The target was ribosome maturation factor RimM from Clostridioides difficile.

Target sequence: MKEKLTHFKVGQIVNTQGLKGEVRVYPLTDDIERFDELKDFYLGKDLNNKLAVEKVRYKGSMVIMKIKGIDSIEKAEKLKNKFMYVSREDSRELEEGEFFIADMIGMEVLTVDGKYVGILEDVLQYSANDVYVVKGEEDKEFMIPAIKKFVPTIDIDERKMIIDPIKGMID

Starting binder sequence: QDYFLRRFRARDGDGEEDEEDEEIVALLEELDESQIRRAFEFVRDHGMSKKQFIKLLAYLANQ

Predicted complex (target, then binder):
């Protein structure tokens, strides 16, 4: 049984905003609209500092947030550069066919004929195409396009990804 | 370790693949490993549309 992360990083407070203690948050999640529903969050890795959200608004690619009890520039500045975390249970539910990337990392990667290739190290999400980064033996690294023909199976429960590579893709 | 809240939807393989995906597959089959690695590293570093990526792959295949 694989241990799953209990909390995810969703943003970083990067600056103050205005005179009344608002903060500017750089989103670190693809689920930006989740900030509309966010009631509280943990500030920092130790998860001991839980803060309540009063209001959220958006400015360009940034989230502008009013935090309960943070009512001056001086108080807001103390939060600068800190990371915001939410629990897994407070994250929006996954849609059908959707995964948290954190749950995919570490899966075994095998070919359709059962050959071991390596371990899934990351999923890169770019506009052109998504790419699985697989760390193999001897520090080899493989880039596998996230296209069904090349990756017929992703089994989160068995922690296995099955690939059907073309010649040259994994060596 | 600190994992960002990132979601990923794998494409369903039971239905139809789009025309651009099919073209990408055909072009990748013409490249060697080093060309494929360079192509995806370039996408990673610069970002581009699928149409631009297809042009890059076609360029590499004709070298």
């Amino acid at each position: 049984m694989k241990e799953k992360l209990t909390h995810f990083k969703v943003g970083q407070i990067v600056n103050t905003q205005g005179l009344k203690g608002e903060v500017r948050v750089y989103p670190l999640t693809d689920d930006i609209e989740r900030f509309d529903e966010l009631k509280d969050f943990y500030l920092g890795k130790d998860l001991n500092n839980k803060l309540a959200v009063e209001k959220v608004r958006y400015k360009g690619s940034m989230v502008i947030m009013k935090i309960k009890g943070i009512d001056s520039i001086e108080k807001a500045e103390k939060l600068k550069n800190k990371f915001m975390y939410v629990s897994r249970e407070d994250s929006r539910e996954l849609e059908e066919g959707e995964f948290f990337i954190a749950d995919m990392i570490g899966m075994e990667v095998l070919t359709v004929d059962g050959k071991y290739v390596g371990i899934l190290e990351d999923v890169l999400q770019y506009s052109a195409n998504d790419v699985y980064v697989v760390k193999g033996e001897e520090d080899k690294e493989f880039m596998i396009p996230a296209i069904k023909k090349f990756v017929p199976t992703i089994d989160i429960d068995e922690r296995k990804m099955i690939i059907d590579p073309i010649k040259g893709m994994i060596d | 370790q600190d994992y960002f809240l990132r979601r990923f939807r794998a494409r369903d393989g039971d239905g139809e693949e789009d025309e651009e995906d099919e073209e990408i597959v055909a072009l990748l089959e013409e490249l060697d490993e080093s060309q494929i690695r360079r192509a995806f590293e370039f996408v990673r570093d610069h970002g581009m549309s699928k149409k631009q990526f297809i042009k890059l792959l076609a360029y590499l295949a004709n070298q």

All structures and binding outcomes described here were computed, not measured.

## Variant 1: R6Y + V25K

The swaps replaced binder Arg6, in the strand, and Val25, in the first helix. Neither had assignable contacts, since the starting design could not be docked reliably. The pair was predicted to be detrimental. The variant had no dependable placement either, leaving the decline unexplained, and the start remained the reference.

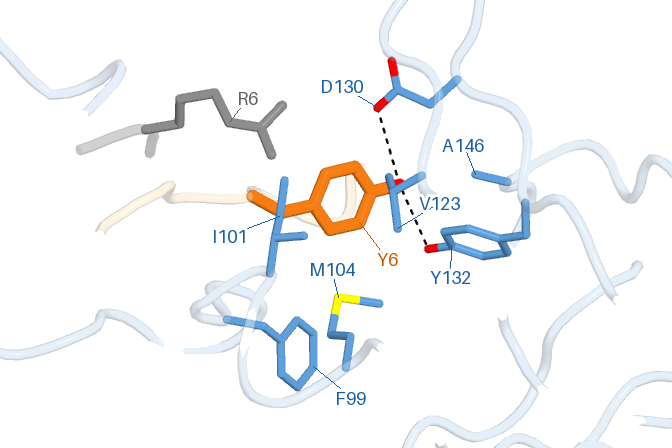
R6Y with the old binder laid onto the new pose, showing the old side chain in gray, the new in orange, and target residues including Phe99, Ile101 and Tyr132 in blue. Each close-up shows one of several predicted models, with close polar atoms joined by dashes; the discussion ignores those that don't recur across predictions.

## Variant 2: R7I + S49D

Binder Arg7 in the strand and Ser49 in a loop likewise had no known partners. Modelled binding was essentially unchanged by replacing them. Ile7 lay against target Arg92, Leu94, Glu98 and Phe100, while Asp49 only grazed Ser127 and Ala128. These contacts brought no evident advantage, and neither swap was kept.

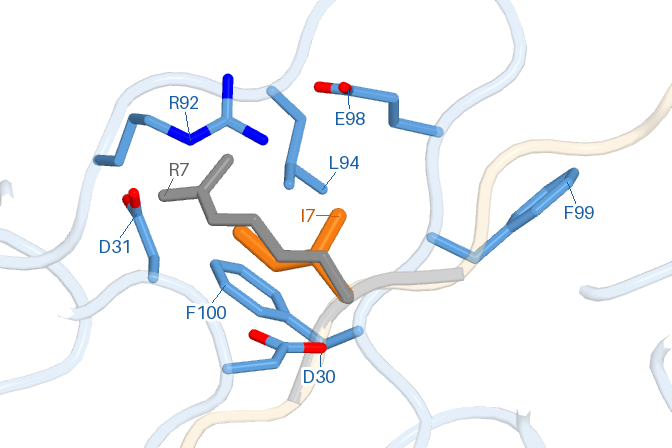
R7I near target Asp30, Arg92, Leu94 and Phe100.

## Variant 3: L5A + F40D

Two hydrophobic binder residues with unresolved contacts were exchanged, Leu5 in the strand and Phe40 in the second helix. The swaps seemed to diminish predicted affinity and were dropped. Lost hydrophobic surface may have mattered, but no trustworthy complex emerged to show it.

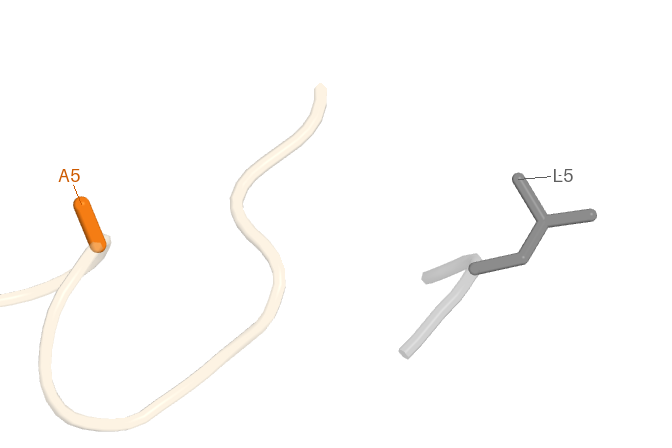
L5A with the old binder laid onto the new pose and no target residue near enough to draw.

## Variant 4: L5E + R6T

These swaps changed neighbouring strand residues, Leu5 and Arg6, in the still unplaced binder. They left it a stronger predicted binder, and this variant became the reference.

Glu5 formed a salt bridge with target Arg34 and hydrogen bonds to Thr29 and the Arg92 backbone, while its main chain paired with Lys9. Thr6 packed against target Ile101 and paired with its backbone. A well-partnered carboxylate and a strand-favoring threonine plausibly fixed the strand's register, though their contributions could not be separated.

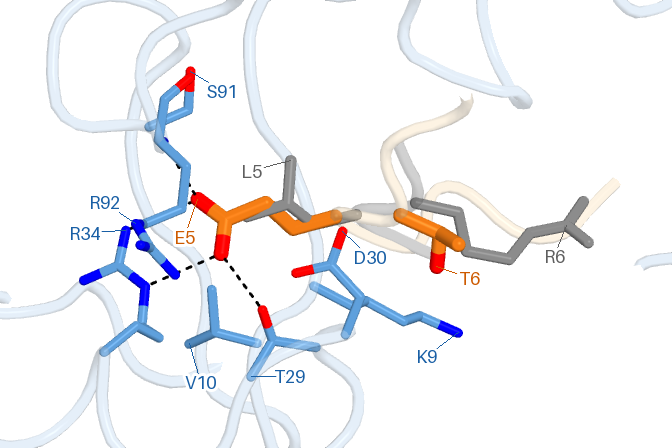
L5E + R6T among target Lys9, Thr29, Arg34 and Arg92.

## Variant 5: Y3E

Binder Tyr3, just before the strand, rested on target Leu5 and shared a backbone hydrogen bond with Lys9. With glutamate there, the modelled hold tightened, and the swap was carried forward. Glu3 kept the backbone bond and added a salt bridge to Lys9, so charge pairing was the likely benefit. Binder Gln1 and Asp2 also gained contacts, including target Ile101 and Ile105 respectively.

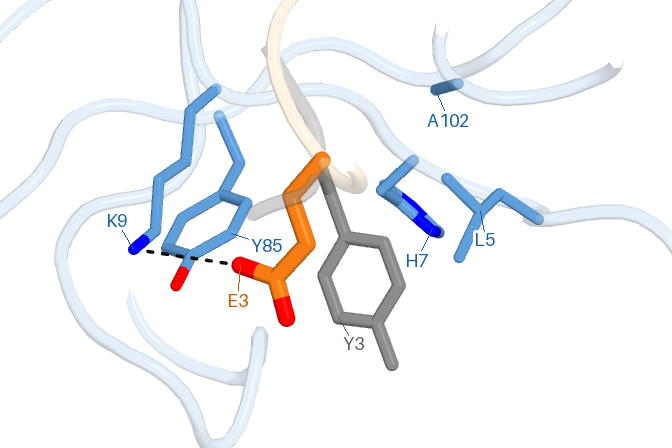
Y3E beside target Leu5, His7 and Lys9.

## Variant 6: E5L + F8H

Binder Glu5 held its polar network around target Thr29 and Arg34. Phe8 paired with the target's Phe99 backbone and nestled among Ile101, Met104, Val123 and Tyr132. With both replaced, predicted binding came out far weaker than for the reference, which stood. No reliable pose remained. Leucine could not make the salt bridge, and histidine probably suited the largely hydrophobic pocket less well.

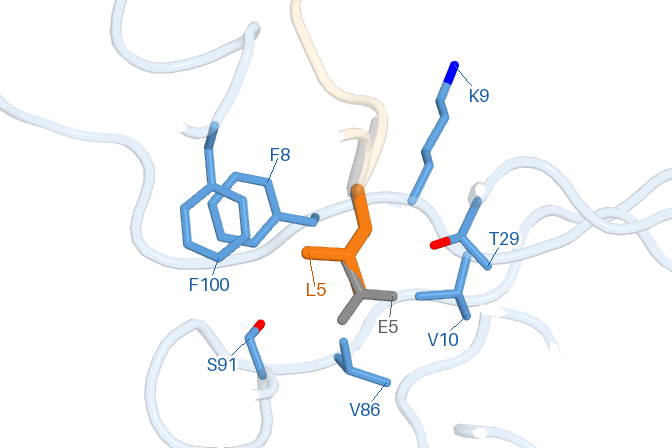
E5L near target Lys9, Val10, Thr29 and Ser91.

## Variant 7: R44A

Binder Arg44, in the second helix, leaned on target Tyr126. Its truncation was computed to be detrimental and was not adopted. Ala44 made only a backbone hydrogen bond to Tyr126, and binder Val43 lost touch with target Ala128. In this setting, the long side chain may have helped seat the end of the helix.

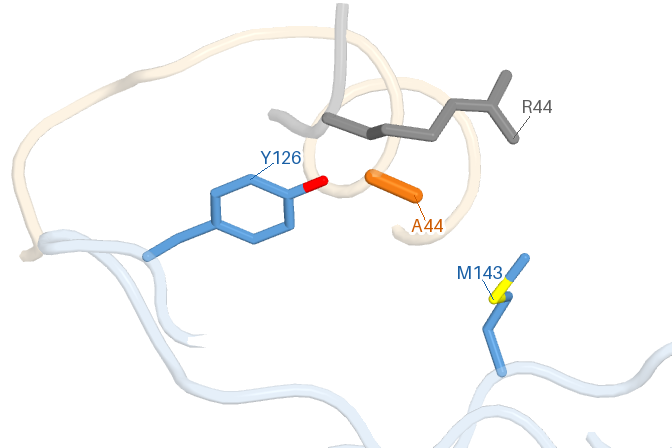
R44A with the old binder laid onto the new pose, beside target Tyr126 and Met143.

## Variant 8: F8L + R9Q

Binder Phe8 occupied the pocket by target Ile101 and Tyr132, while Arg9 formed salt bridges with Glu95 and Glu98. Taking on both swaps meant a large predicted loss of binding, so the reference was retained. The complex became too uncertain to read. Reduced pocket filling, the missing positive charge, or both could have been responsible.

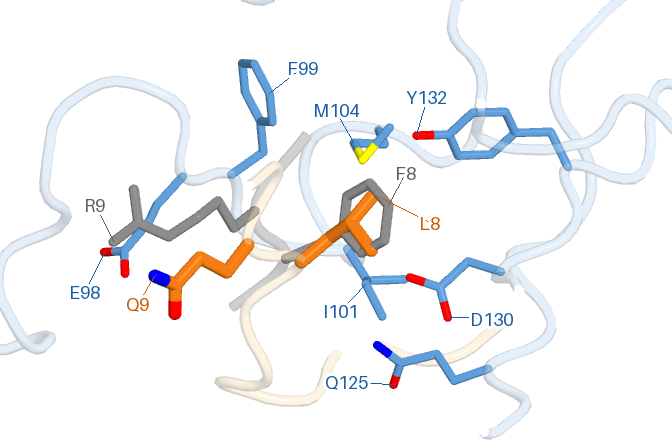
F8L + R9Q near target Glu98, Phe99, Ile101 and Tyr132.

## Variant 9: F8T + E29A

This variant altered the pocket residue Phe8 along with Glu29, which touched target Ile166 from the binder's first helix. The pair appeared to lower computed affinity and was set aside.

Thr8 kept the backbone pairing and hydrogen-bonded to target Asp130 and Tyr132, but no longer packed against Val123 or Gln125. Ala29 scarcely reached Ile166, and binder Glu5 lost its hydrogen bonds to target Thr29 and Asp30. The new polar bonds apparently could not offset these losses.

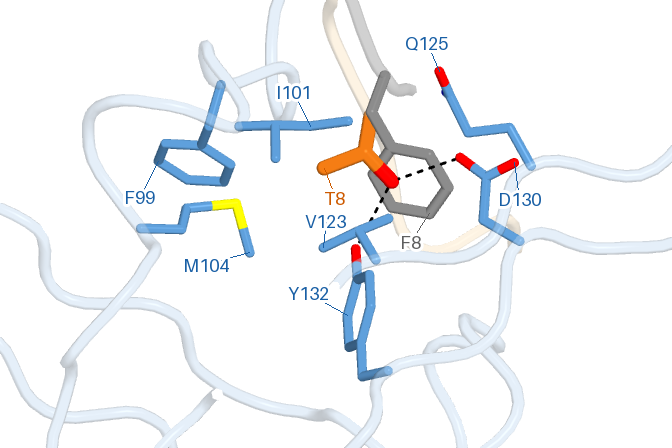
F8T among target Ile101, Met104, Asp130 and Tyr132.

## Variant 10: Q1W + E5M

Binder Gln1 touched target Ile101 and hydrogen-bonded to the Val123 backbone, while Glu5 bridged to Arg34. Swapping both gave a much weaker predicted binder, and the reference stayed. The binder had no credible placement. Methionine's inability to replace the carboxylate was a likely cause, though the bulky tryptophan may have contributed.

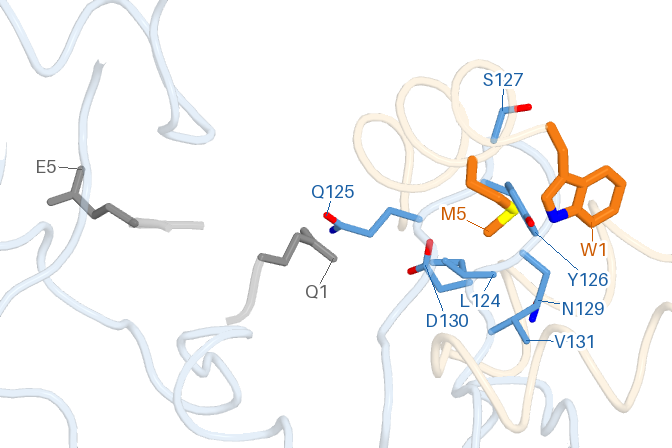
Q1W + E5M laid onto the earlier design's pose, with target Leu124 through Val131 drawn.

## Variant 11: F4Y + F40L

Binder Phe4 lay against target Lys9 and Leu28, and Phe40 against Val131 and Pro145. With both swaps present, the predicted grip tightened, giving a new reference.

Tyr4 kept the same partners, whereas Leu40 traded Val131 for Met143 and stayed on Pro145. Binder Glu5 gained a backbone bond to target Leu28, and binder Leu31 one to Lys167. A smaller hydrophobe may have let the helix settle, but neither swap was tested alone.

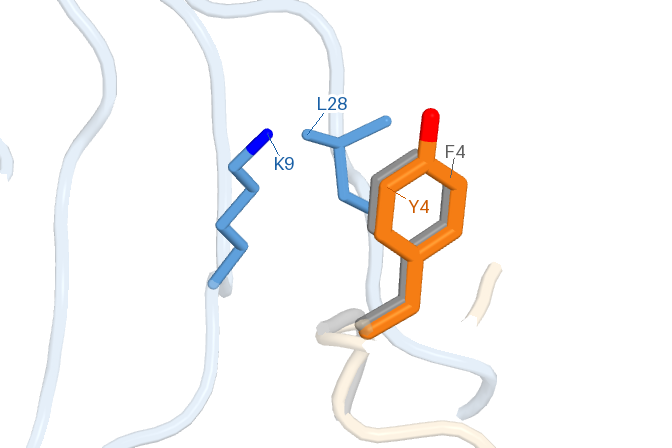
F4Y against target Lys9 and Leu28.

## Variant 12: E5Q + D21E

Binder Glu5 was still engaged with target Thr29, Arg34 and Arg92, and Asp21, in the first helix, contacted Ile147. After these conservative swaps, modelled binding came out far below the reference, and both were discarded. No convincing pose survived. Glutamine keeps glutamate's shape without its charge, which suggested that the charge mattered, although the longer side chain at 21 could have shared the blame.

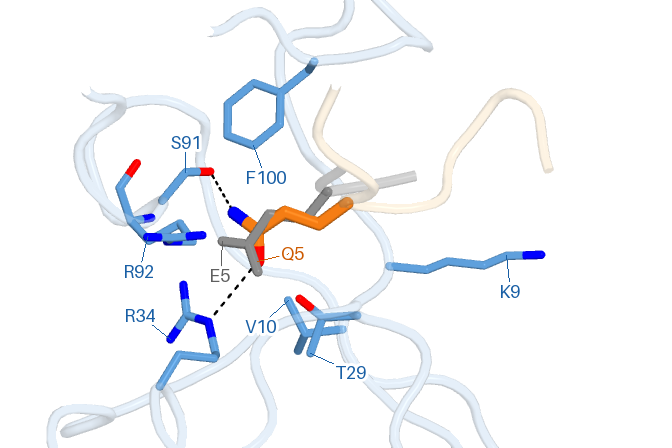
E5Q near target Thr29, Arg34 and Arg92.

## Variant 13: V43L

Binder Val43, in the second helix, touched target Ala128. The swap was predicted to be beneficial and joined the reference. Leu43 reached target Asn129 and Val131. Binder Leu28 gained a contact with Ile166 and binder Lys50 with Ala128, while Met48 lost its hold on Ala128. Leucine's longer reach and greater helix propensity probably both helped.

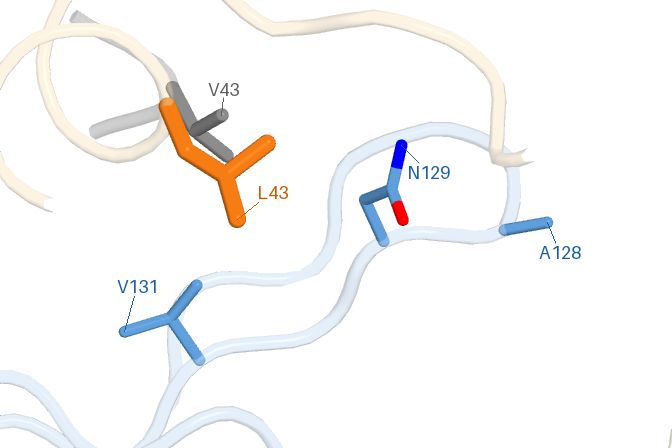
V43L beside target Ala128, Asn129 and Val131.

## Variant 14: E33P + I36V

Early in the binder's second helix, Glu33 touched target Gly168 and sat near the like-charged Asp171, while Ile36 covered Ile166 through Gly168. Making both swaps improved computed binding, and they were kept.

Pro33 rested on target Lys167, Val36 retained Ile166 and Gly168, and binder Glu29 gained a salt bridge to Lys149. Relief of charge repulsion was a plausible reason, and proline often suits a helix's first turn, but the valine's share was unknown.

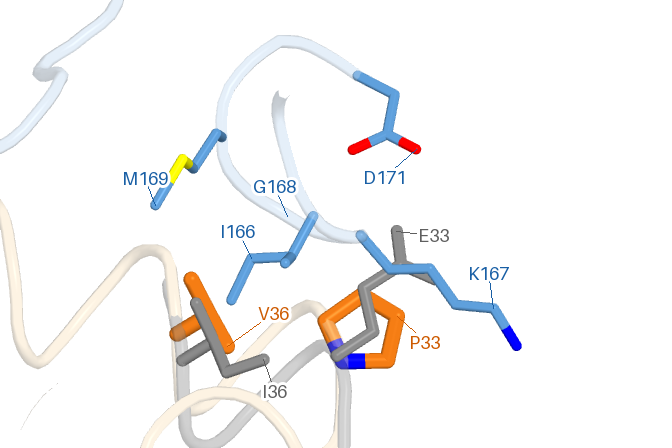
E33P + I36V along target Ile166, Lys167, Gly168 and Asp171.

## Variant 15: E3S + R11Y

Binder Glu3 now formed salt bridges with target Lys9 and Lys45, whereas the loop residue Arg11 merely brushed Lys148. The swaps seemed to leave predicted affinity intact, and the reference did not change. Ser3 kept only its backbone bond, while Tyr11 packed against target Gly97, Phe99, Lys148 and Ile154 and added hydrogen bonds. A gain at one site may have cancelled a loss at the other.

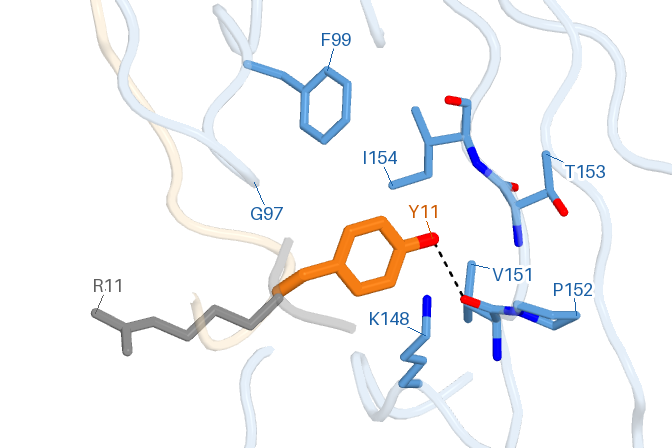
R11Y among target Gly97, Phe99, Lys148 and Ile154.

## Variant 16: R44A + G47K

By now binder Arg44 contacted target Leu124, Tyr126 and Met143 and formed a salt bridge with Glu141. Gly47, in the following loop, was only just in contact with Tyr126. Swapping both produced a stronger predicted binder, which became the reference.

Ala44 touched only Met143, and Lys47 skimmed Tyr126 and Ser127, so the contacts did not explain the gain. R44A alone had been unfavorable earlier, suggesting that its effect depended on Lys47 or on the intervening swaps.

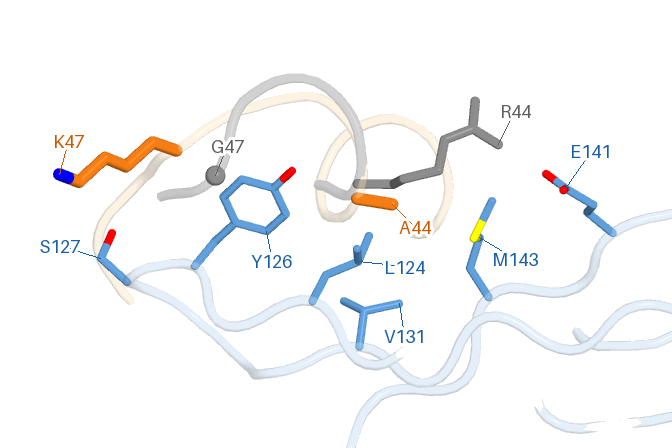
R44A + G47K near target Tyr126, Ser127, Glu141 and Met143.

## Variant 17: E5K + F8M

Binder Glu5 remained paired with target Arg34, and Phe8 remained in the pocket by Ile101 and Tyr132. With these two replaced, the modelled hold loosened, and the reference was kept.

The pose shifted. Lys5 formed a salt bridge with target Asp30, and Met8 moved over to Ala146, Ile147, Lys148 and Val151. A positive charge would be unwelcome beside Arg34, which may have pushed the strand into a less favorable position.

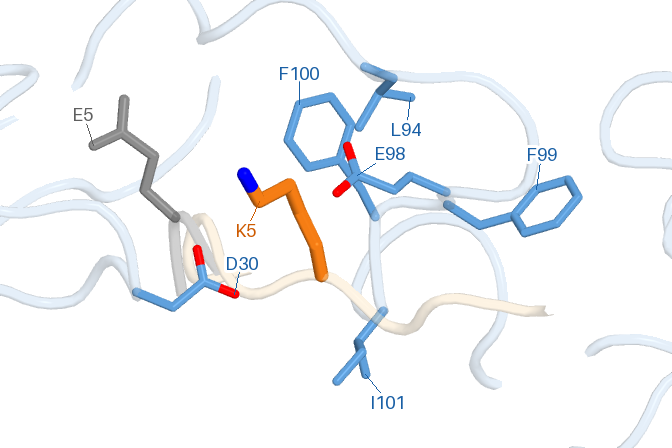
E5K with the old binder laid onto the new pose, near target Asp30, Glu98 and Phe100.

## What the predictions favor

The best design was variant 16, carrying Y3E + F4Y + L5E + R6T + E33P + I36V + F40L + V43L + R44A + G47K. It had a confidently modelled interface and was predicted to bind far better than the start.

Final binder sequence: QDEYETRFRARDGDGEEDEEDEEIVALLEELDPSQVRRALEFLADHKMSKKQFIKLLAYLANQ

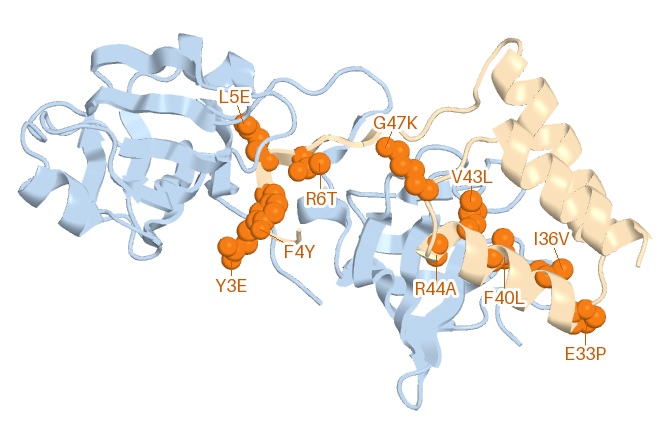
The final complex, with the target pale blue, the binder pale orange and side chains differing from the start as orange spheres.

The predictions favored a binder strand making backbone bonds to two target segments, one including Lys9 and Leu28 to Asp30, the other Gly97 to Ile101. Its apparent anchors were glutamate at binder position 5, facing target Arg34 and Thr29, and phenylalanine at 8, against Ile101, Met104, Val123 and Tyr132. Every variant that gave up either fared worse, although each carried a second swap. Around them, the preferred designs had glutamate at 3 for target Lys9 and Lys45, an aromatic at 4, threonine at 6, and arginine at 9 for target Glu95 and Glu98.

On the binder's helices, the predictions favored moderately sized hydrophobic side chains: Val36 against target Ile166, Leu40 against Met143 and Pro145, and Leu43 against Ala128 and Val131. Binder Glu29 supplied a charge partner for target Lys149, while the best residue at 44 depended on context. The changes to avoid appeared to be a neutral or positive residue at binder position 5, a smaller or more polar one at 8, and an acid at 33 beside target Asp171.